Scientist: The target is the heme NO-binding protein from an Actinomycetes bacterium, with this sequence: MRGLMLNLVEEMVKAEHGIAAWDDVIDTSLASGIYTSLGTYPDDELTMVVASVAELTGVSESTVRLEAGRQGMPTLARRYPEFFLRHTDVVSFLLTLNSVVHAEVQKFDPEADRLLFDYRPLEGGGLDLLYTSERGLCDLAEGLMIGAVAHYGRGEQVTHPECMRRGDPCCVLRVLRVLRLGPP

The starting minibinder is: NPPFTFETLKFLSGSPDFRSFVKYYLPDRPEVVEEFVRAAEDYQEGRISEEEFRRRVERLKERVR

Structure prediction before any mutation:
Amino acid sequence: MRGLMLNLVEEMVKAEHGIAAWDDVIDTSLASGIYTSLGTYPDDELTMVVASVAELTGVSESTVRLEAGRQGMPTLARRYPEFFLRHTDVVSFLLTLNSVVHAEVQKFDPEADRLLFDYRPLEGGGLDLLYTSERGLCDLAEGLMIGAVAHYGRGEQVTHPECMRRGDPCCVLRVLRVLRLGPP
Amino acid sequence: NPPFTFETLKFLSGSPDFRSFVKYYLPDRPEVVEEFVRAAEDYQEGRISEEEFRRRVERLKERVR
């Protein structure tokens, strides 16, 4: 498990509920509690941390993962502005995302070569990201996409038409351009 | 017009994402997509310099305007 996902949850909890709430999450989940973005952690640690956050905050685990991704995108834009500033639209950004993640991982593990998404273009200028992970992180990925759409501000819609949690063979995360029918 | 800044193409040139990126914006020009990919491969394998890669990219961008 990459530490980036754990850091996004950590930052959300600290921002929404304070440091004491994060301490309670760590105590309840028996997790290590110190995460670097590119560190490798036990595969079940994110699951345990998310469950503890959900219990302490009263929202579902799916909501915790989605909100961590959505709220995490502004943080990533502040930390890594160069990866965002070279693009004027979300599709261009998403098409570079594997390369951004891969380049950062290789700084700590030169043998890493795993891609996060496969891409499938859509007619009309949309894009599917195909995500297959044993970790079930599709809600977090969906939240990140929603945050990316918001960052570029062009009003694309994010949907999740296929999901491994619903029995589909992989997750499909879809960004669609939506025509505005009113004044701009 | 494809959003083909040289800096983005250089960044992607060592990645499997390069083909996907160029193909997304040039779906009807597979011959040009392959020329972009070849230029990126030549650059990554040290067969051409960054300056020559930039020149090839600019020529290919002109062909798709």
């Amino acid at each position: 498990m990459r530490g980036l996902m754990l850091n996004l949850v950590e930052e959300m909890v600290k921002a929404e509920h304070g440091i004491a709430a994060w301490d309670d999450v760590i105590d309840t989940s028996l997790a290590s509690g110190i995460y670097t973005s590119l560190g490798t952690y036990p595969d079940d640690e994110l699951t345990m941390v998310v469950a503890s956050v959900a219990e302490l905050t009263g929202v579902s685990e799916s909501t915790v993962r989605l909100e961590a991704g959505r709220q995490g995108m502004p943080t990533l834009a502040r930390r890594y502005p160069e990866f965002f500033l070279r693009h004027t639209d979300v599709v261009s950004f998403l098409l570079t995302l594997n390369s951004v993640v891969h380049a950062e991982v290789q700084k700590f593990d030169p043998e890493a070569d795993r891609l996060l998404f496969d891409y499938r273009p859509l007619e009309g200028g949309g894009l599917d990201l195909l995500y297959t992970s044993e970790r079930g992180l599709c809600d977090l990925a969906e939240g990140l996409m929603i945050g990316a759409v918001a960052h570029y501000g062009r009003g694309e819609q994010v949907t999740h038409p296929e999901c491994m949690r619903r029995g589909d063979p992989c997750c499909v995360l879809r960004v669609l351009r939506v025509l505005r029918l009113g004044p701009p | 017009n494809p959003p083909f800044t040289f800096e983005t193409l250089k960044f992607l040139s060592g990645s499997p994402d390069f083909r996907s990126f160029v193909k997304y914006y040039l779906p009807d020009r597979p011959e040009v997509v392959e020329e972009f990919v070849r230029a990126a491969e030549d650059y990554q394998e040290g067969r051409i310099s960054e300056e020559e890669f930039r020149r090839r990219v600019e020529r290919l961008k002109e062909r798709v305007r």

All structures and effects of substitutions here are inferred from predictions, not measured.

What do Thr8Asn and Phe21Tyr do together in the binder?

Colleague: Their predicted effect is positive. In the binder's first helix, Thr8 only grazes the target, whereas Asn8 lies against target Arg86 and hydrogen-bonds to its backbone. In the second helix, Tyr21 keeps phenylalanine's contacts with target Ser92 and Leu95, loses Thr96 and adds a hydrogen bond to Ser92. Either new bond could contribute, and both substitutions are carried forward.

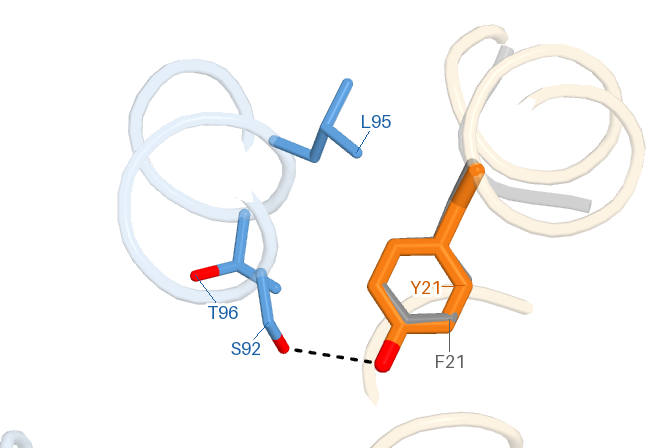
Phe21Tyr is shown near target Ser92, Leu95 and Thr96, with the old side chain gray, the new one orange and target residues blue. In every panel, a dashed line is a polar contact in that particular model; the discussion ignores those that don't recur across predictions.

Scientist: What about Tyr25Phe, further along the second helix?

Colleague: Against the best design so far, the predicted effect is negative. Tyr25 hydrogen-bonds to the backbone of target Ser92, while phenylalanine, lacking the hydroxyl, just rests against Ser92 and Leu95. Nonpolar contact apparently cannot replace that bond, so Tyr25 stays.

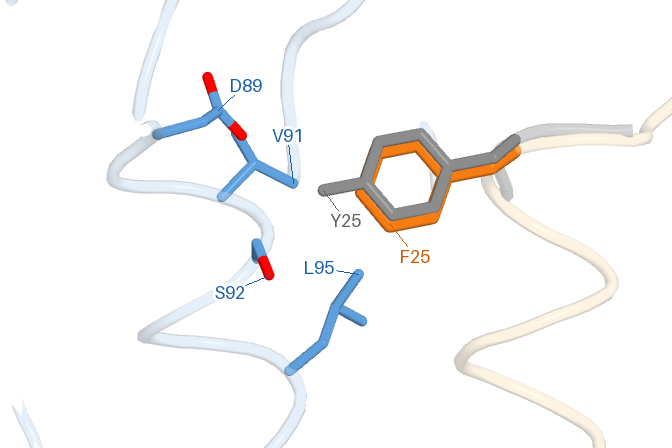
Tyr25Phe is shown with target Asp89, Val91, Ser92 and Leu95.

Scientist: And Glu7Lys with Leu12Phe, both in the first helix?

Colleague: The predicted effect is strongly negative, and the pair is dropped. Glu7 lightly touches target Arg86 and Leu12 sits against target Thr96, but the variant has no reliable placement. Lysine could repel the arginine, or phenylalanine could crowd the threonine.

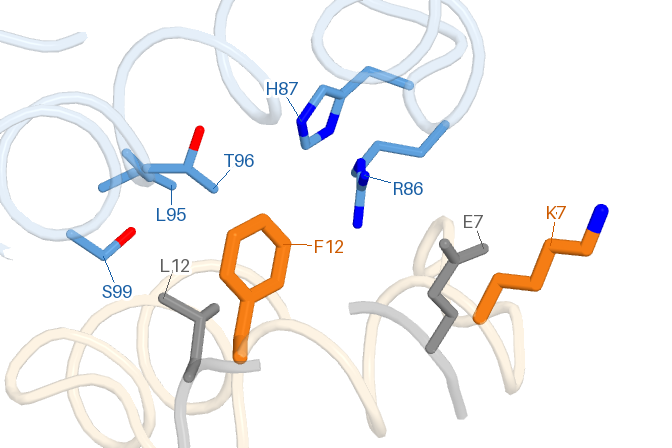
Glu7Lys and Leu12Phe are shown with target Arg86, His87, Leu95, Thr96 and Ser99.

Scientist: How does Leu12Met fare alone?

Colleague: Its predicted effect is neutral. Methionine meets target Thr96 as leucine does, which suggests that a nonpolar side chain of about this size is enough. The best design so far keeps Leu12.

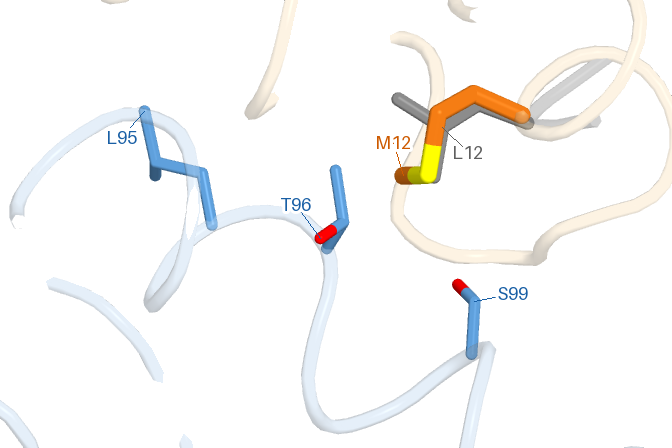
Leu12Met is shown beside target Leu95, Thr96 and Ser99.

Scientist: What happens with Glu7Phe and Leu12Ser?

Colleague: They have a large negative predicted effect and are not kept. No dependable binding arrangement emerges. Serine may be too small and polar to cover target Thr96, but phenylalanine also removes the negative charge near target Arg86, so the cause is unresolved.

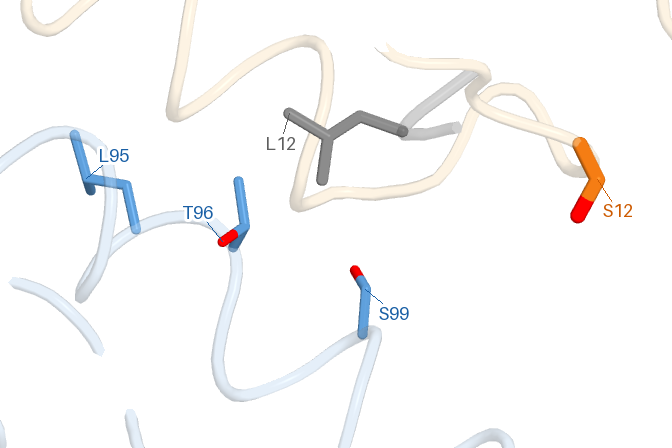
Leu12Ser is shown near target Leu95, Thr96 and Ser99, with the variant laid onto the earlier design's pose.

Scientist: What does Tyr24Lys do in the second helix?

Colleague: The predicted effect is sharply negative. Tyr24 nestles among target Val91, Leu95, Pro121 and Leu127 and hydrogen-bonds to the backbone of Gly125 and Gly126. With lysine, the binder's position becomes uncertain. A flexible, charged chain probably suits this largely nonpolar site poorly, and tyrosine stays.

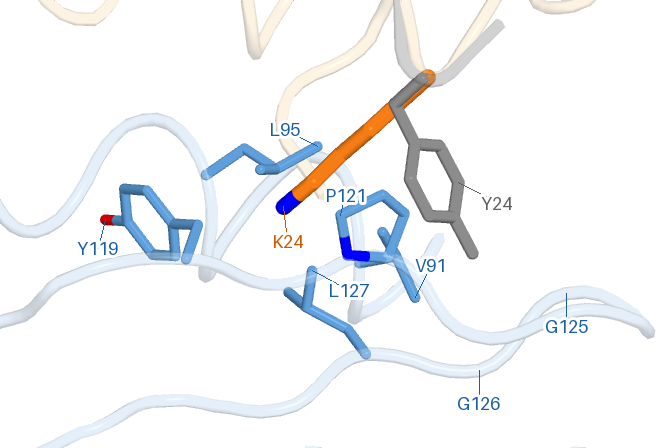
Tyr24Lys is overlaid on the earlier design's pose, among target Val91, Leu95, Pro121, Gly125, Gly126 and Leu127.

Scientist: And Tyr21Phe together with Tyr24Glu?

Colleague: This pair is also strongly negative in the predictions, with no trustworthy pose, and is discarded. Phenylalanine removes the hydroxyl that bonds to target Ser92, while glutamate puts a charge where a ring meets target Val91 and Leu95. The starting design forms an interface with Phe21, so Glu24 is the likelier cause.

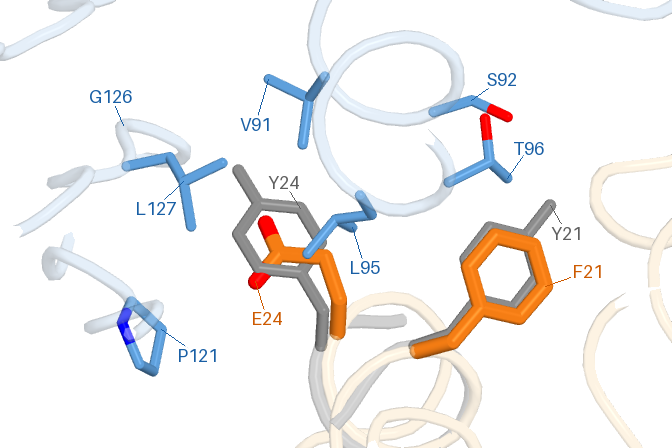
Tyr21Phe and Tyr24Glu are laid onto the earlier design's pose near target Val91, Ser92, Leu95 and Pro121.

Scientist: What about Tyr21Gln by itself?

Colleague: A large negative effect is predicted, so Tyr21 remains. Tyrosine both bonds to target Ser92 and lies against Ser92 and Leu95, whereas the glutamine variant cannot be placed with confidence. Glutamine can form hydrogen bonds too, so the missing nonpolar surface is a plausible explanation.

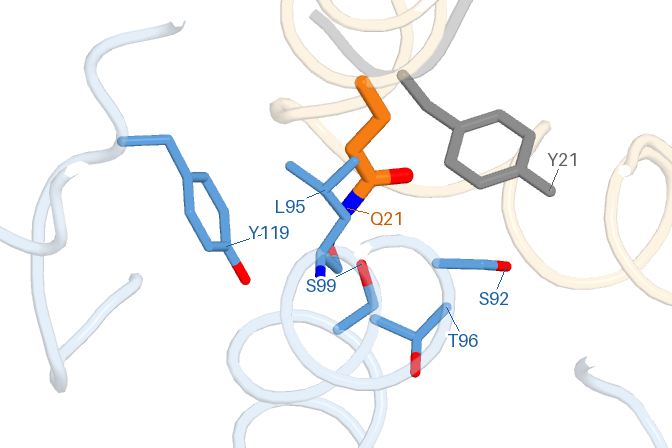
Tyr21Gln is shown with target Ser92, Leu95, Thr96, Ser99 and Tyr119.

Scientist: How do Pro3Asn and Phe11Leu fare?

Colleague: Their predicted effect is strongly negative, and the variant is set aside. Pro3, in the binder's opening loop, brushes target Thr88 and Asp89, and Phe11, in the first helix, contacts target Ser99 and Val100. The variant has no convincing pose. Losing proline's rigidity or phenylalanine's bulk could be responsible.

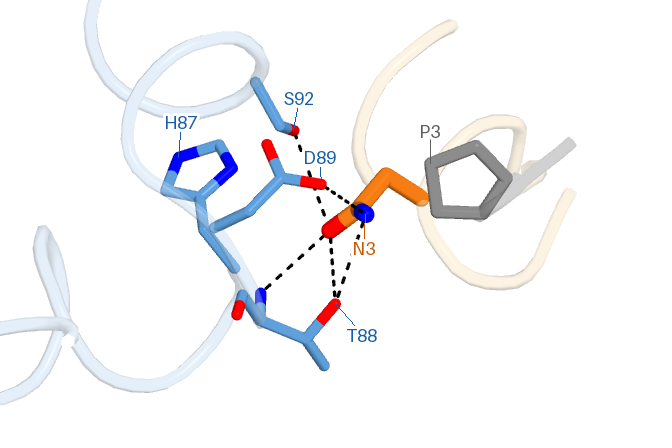
Pro3Asn is shown near target His87, Thr88, Asp89 and Ser92.

Scientist: What about Asn8His with Tyr24Arg?

Colleague: The predicted effect is heavily negative, leaving the placement unresolved, and neither is kept. The pair replaces both the asparagine that bonds to the backbone of target Arg86 and the ring beside target Val91 and Leu95. Arginine may share lysine's difficulty at binder position 24, though histidine could also contribute.

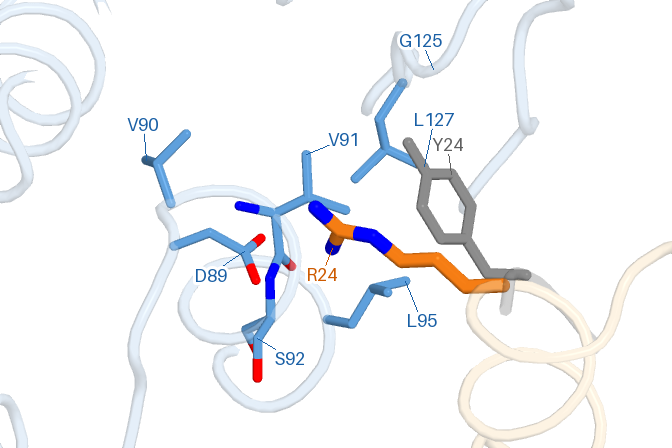
Tyr24Arg is superimposed on the earlier design's pose near target Val91, Leu95, Gly125 and Leu127.

Scientist: And Glu7Ala with Leu12Glu?

Colleague: Again the predicted effect is strongly negative, and both are dropped. Ala7 makes no consistent contact, where Glu7 grazes target Arg86. Glu12 still meets target Thr96 and even adds a hydrogen bond to Ser99, so the contacts alone do not explain the loss. Partly burying a charge in leucine's place may be costly.

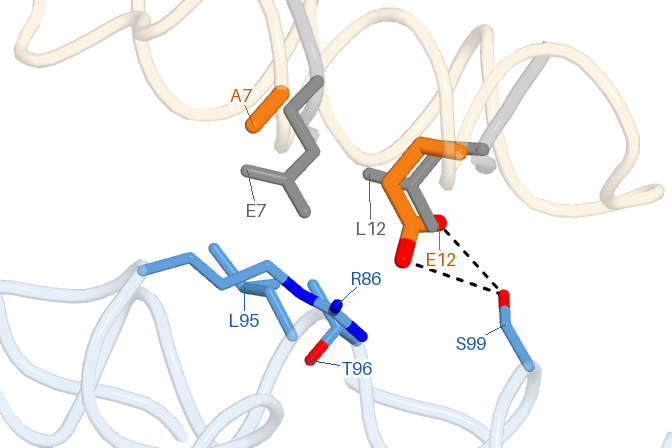
Glu7Ala and Leu12Glu are shown with target Arg86, Leu95, Thr96 and Ser99.

Scientist: What do Glu7Tyr and Asp17Tyr do?

Colleague: Together they have a negative predicted effect. Tyr7 gains a hydrogen bond and closer contact with target Arg86. In the second helix, Asp17 bonds to target Asn98 and touches Tyr119, whereas Tyr17 rests on Asn98, Ser99 and Leu115 without that bond. Binder Pro16 also loses contact with target Leu115. These losses may outweigh the gain, and neither tyrosine is kept.

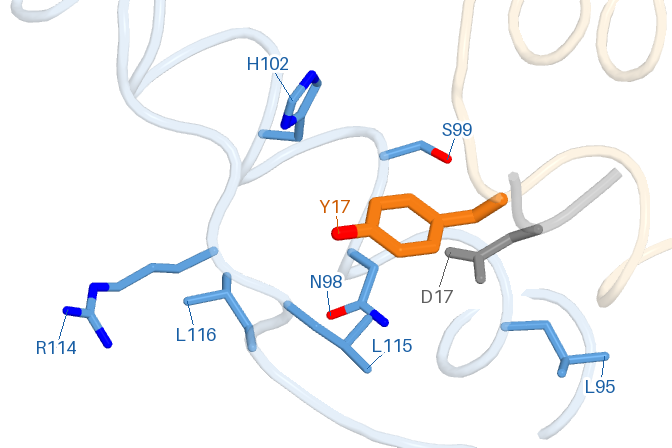
Asp17Tyr is shown among target Leu95, Asn98, Ser99, His102 and Leu115.

Scientist: What about Asn8Gln and Tyr24Phe?

Colleague: The predicted effect is strongly negative, with no credible pose, so the best design so far stands. Glutamine's extra length may spoil the bond to the backbone of target Arg86. Phenylalanine keeps the ring but lacks the hydroxyl for bonding to target Gly125 and Gly126. Either small change could matter.

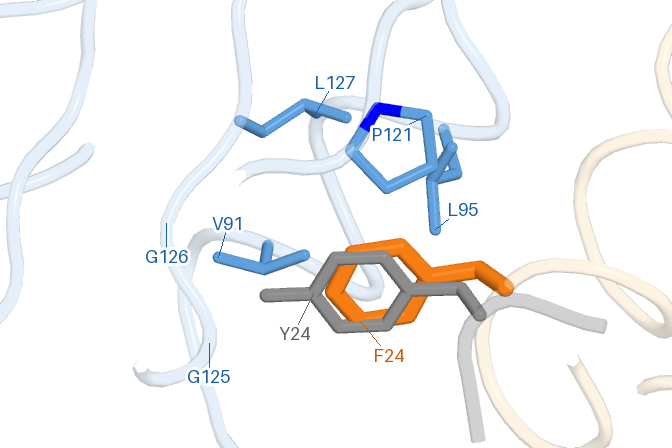
Tyr24Phe is shown with target Val91, Leu95, Pro121, Gly125, Gly126 and Leu127.

Scientist: And Phe11Leu combined with Pro16Arg?

Colleague: For this pair the predicted effect is positive, and both are carried forward. Leu11 contacts target Thr96 and Ser99, where Phe11 meets Ser99 and Val100. In the loop between the binder's helices, Pro16 rests against target Leu115, while Arg16 forms a salt bridge with target Asp118.

Elsewhere, binder Ser15 loses its bond to target Ser99, and binder Tyr24 settles against target Gly126, giving up Pro121 and its bond to Gly125. Neither substitution can take sole credit. Since leucine is tolerated here, Pro3Asn becomes the likelier culprit in the earlier pairing.

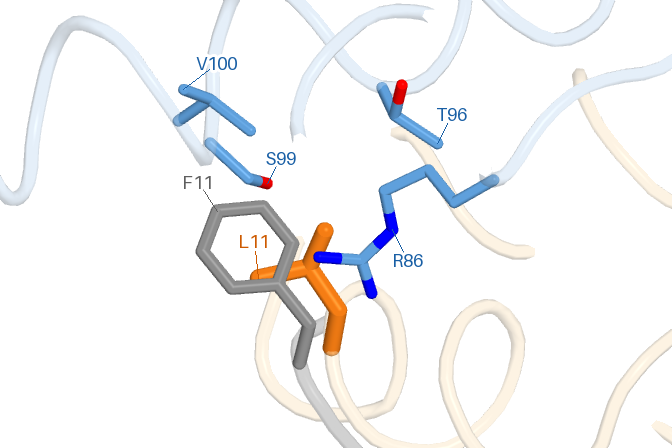
Phe11Leu is shown beside target Arg86, Thr96, Ser99 and Val100.

Scientist: What does Tyr25Asn do to this design?

Colleague: It has a large negative predicted effect and is not adopted. Tyr25 now hydrogen-bonds to target Asp89 as well as the Ser92 backbone, and the asparagine variant finds no reliable pose. Asparagine is polar but probably too short to reach the same partners.

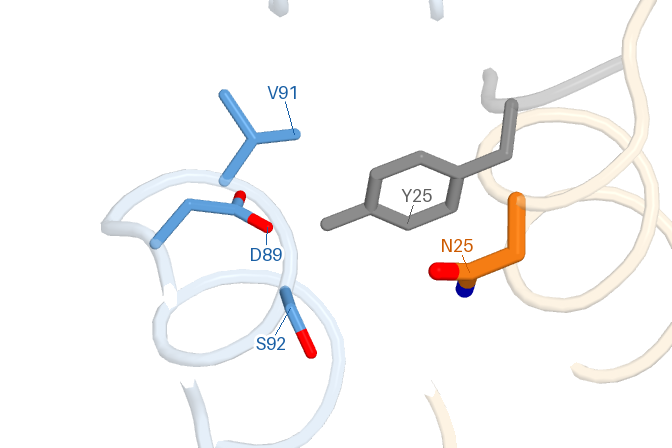
Tyr25Asn is shown near target Asp89, Val91 and Ser92.

Scientist: How about Ser20Ile, in the second helix?

Colleague: The predicted effect is positive. Ser20 only skims target Leu95, Tyr119 and Pro121, whereas isoleucine fits against Tyr119 and Pro121 on a target strand. It probably fills nonpolar space that serine leaves open. Binder Tyr24 also shifts its contact from target Gly126 to Gly125, regaining that backbone bond. Ile20 joins the best design so far.

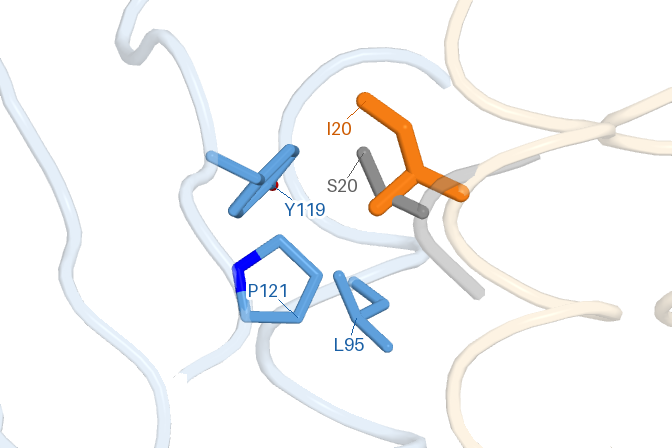
Ser20Ile is shown with target Leu95, Tyr119 and Pro121.

Scientist: What happens with Tyr21Met and Tyr25Phe?

Colleague: They are negative in predicted effect, so both tyrosines stay. Met21 still contacts target Ser92 and Leu95, and Phe25 lies against target Asp89, Val91 and Ser92, but the tyrosines' hydrogen bonds are gone. Binder Asn8 gains a bond to target His87 and contact with Thr96, apparently without compensating. Tyr25Phe is unfavorable alone, so methionine's share is unclear.

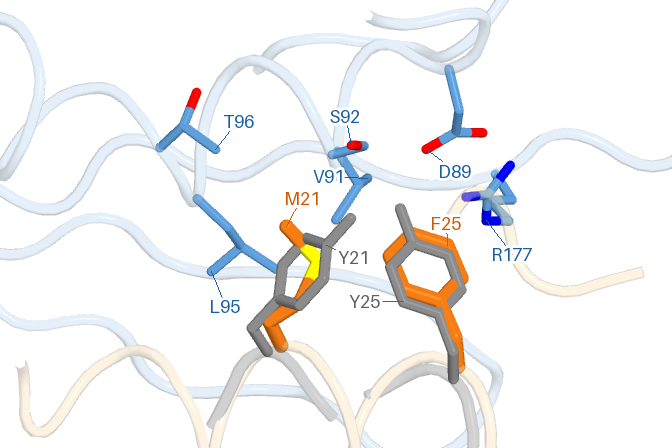
Tyr21Met and Tyr25Phe are shown with target Asp89, Val91, Ser92, Leu95 and Thr96.

Scientist: And Arg16Ala?

Colleague: The predicted effect is essentially neutral. Arg16 touches target Leu115 and pairs with Asp118, while alanine makes no lasting contact. The salt bridge therefore seems dispensable, perhaps because water competes for it. The earlier gain may owe more to Leu11 or to removing proline. Arg16 is retained.

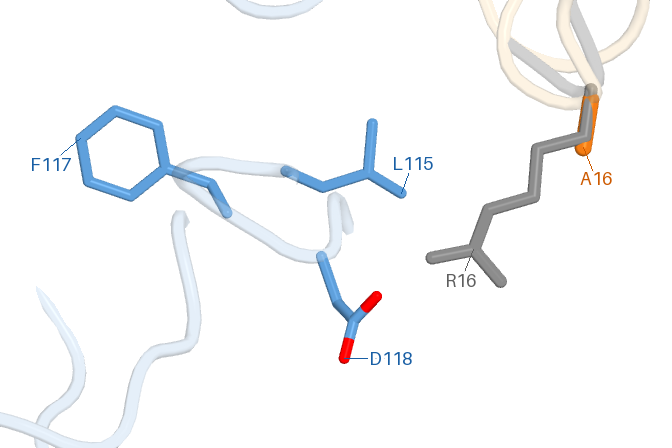
Arg16Ala is shown near target Leu115, Phe117 and Asp118.

Scientist: Which design comes out best overall?

Colleague: The one carrying Thr8Asn, Phe11Leu, Pro16Arg, Ser20Ile and Phe21Tyr. It is predicted to be far better than the start, with a confidently modelled interface. Its sequence is: NPPFTFENLKLLSGSRDFRIYVKYYLPDRPEVVEEFVRAAEDYQEGRISEEEFRRRVERLKERVR

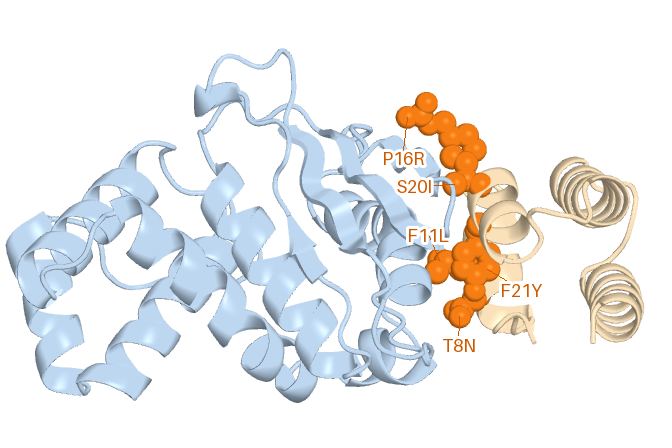
The final complex is shown with the target pale blue, the binder pale orange and side chains that differ from the start as orange spheres.

Scientist: So what does this target want from a binder?

Colleague: The predictions favor tyrosines at binder positions 21, 24 and 25, which offer both rings and hydroxyls. Tyr21 meets target Ser92 and Leu95, Tyr24 spans target Val91, Leu95 and the Gly125 backbone, and Tyr25 bonds to target Asp89 and Ser92. They also favor nonpolar bulk at binder position 20, with isoleucine against target Tyr119 and Pro121, and leucine or methionine at 12, against target Thr96.

Support is less direct for binder Leu11 beside target Thr96 and Ser99, and for the short polar Asn8 and Asp17, which bond to target Arg86 and Asn98, because these positions change only in pairs. Binder position 16 accepts arginine or alanine.

The predictions argue against a charge at binder position 24, glutamine at 21, and losing either the hydroxyl or the reach of Tyr25. Aromatic, small polar or charged residues at 12 also look risky, as does replacing Pro3, although each of those changes comes with a second substitution.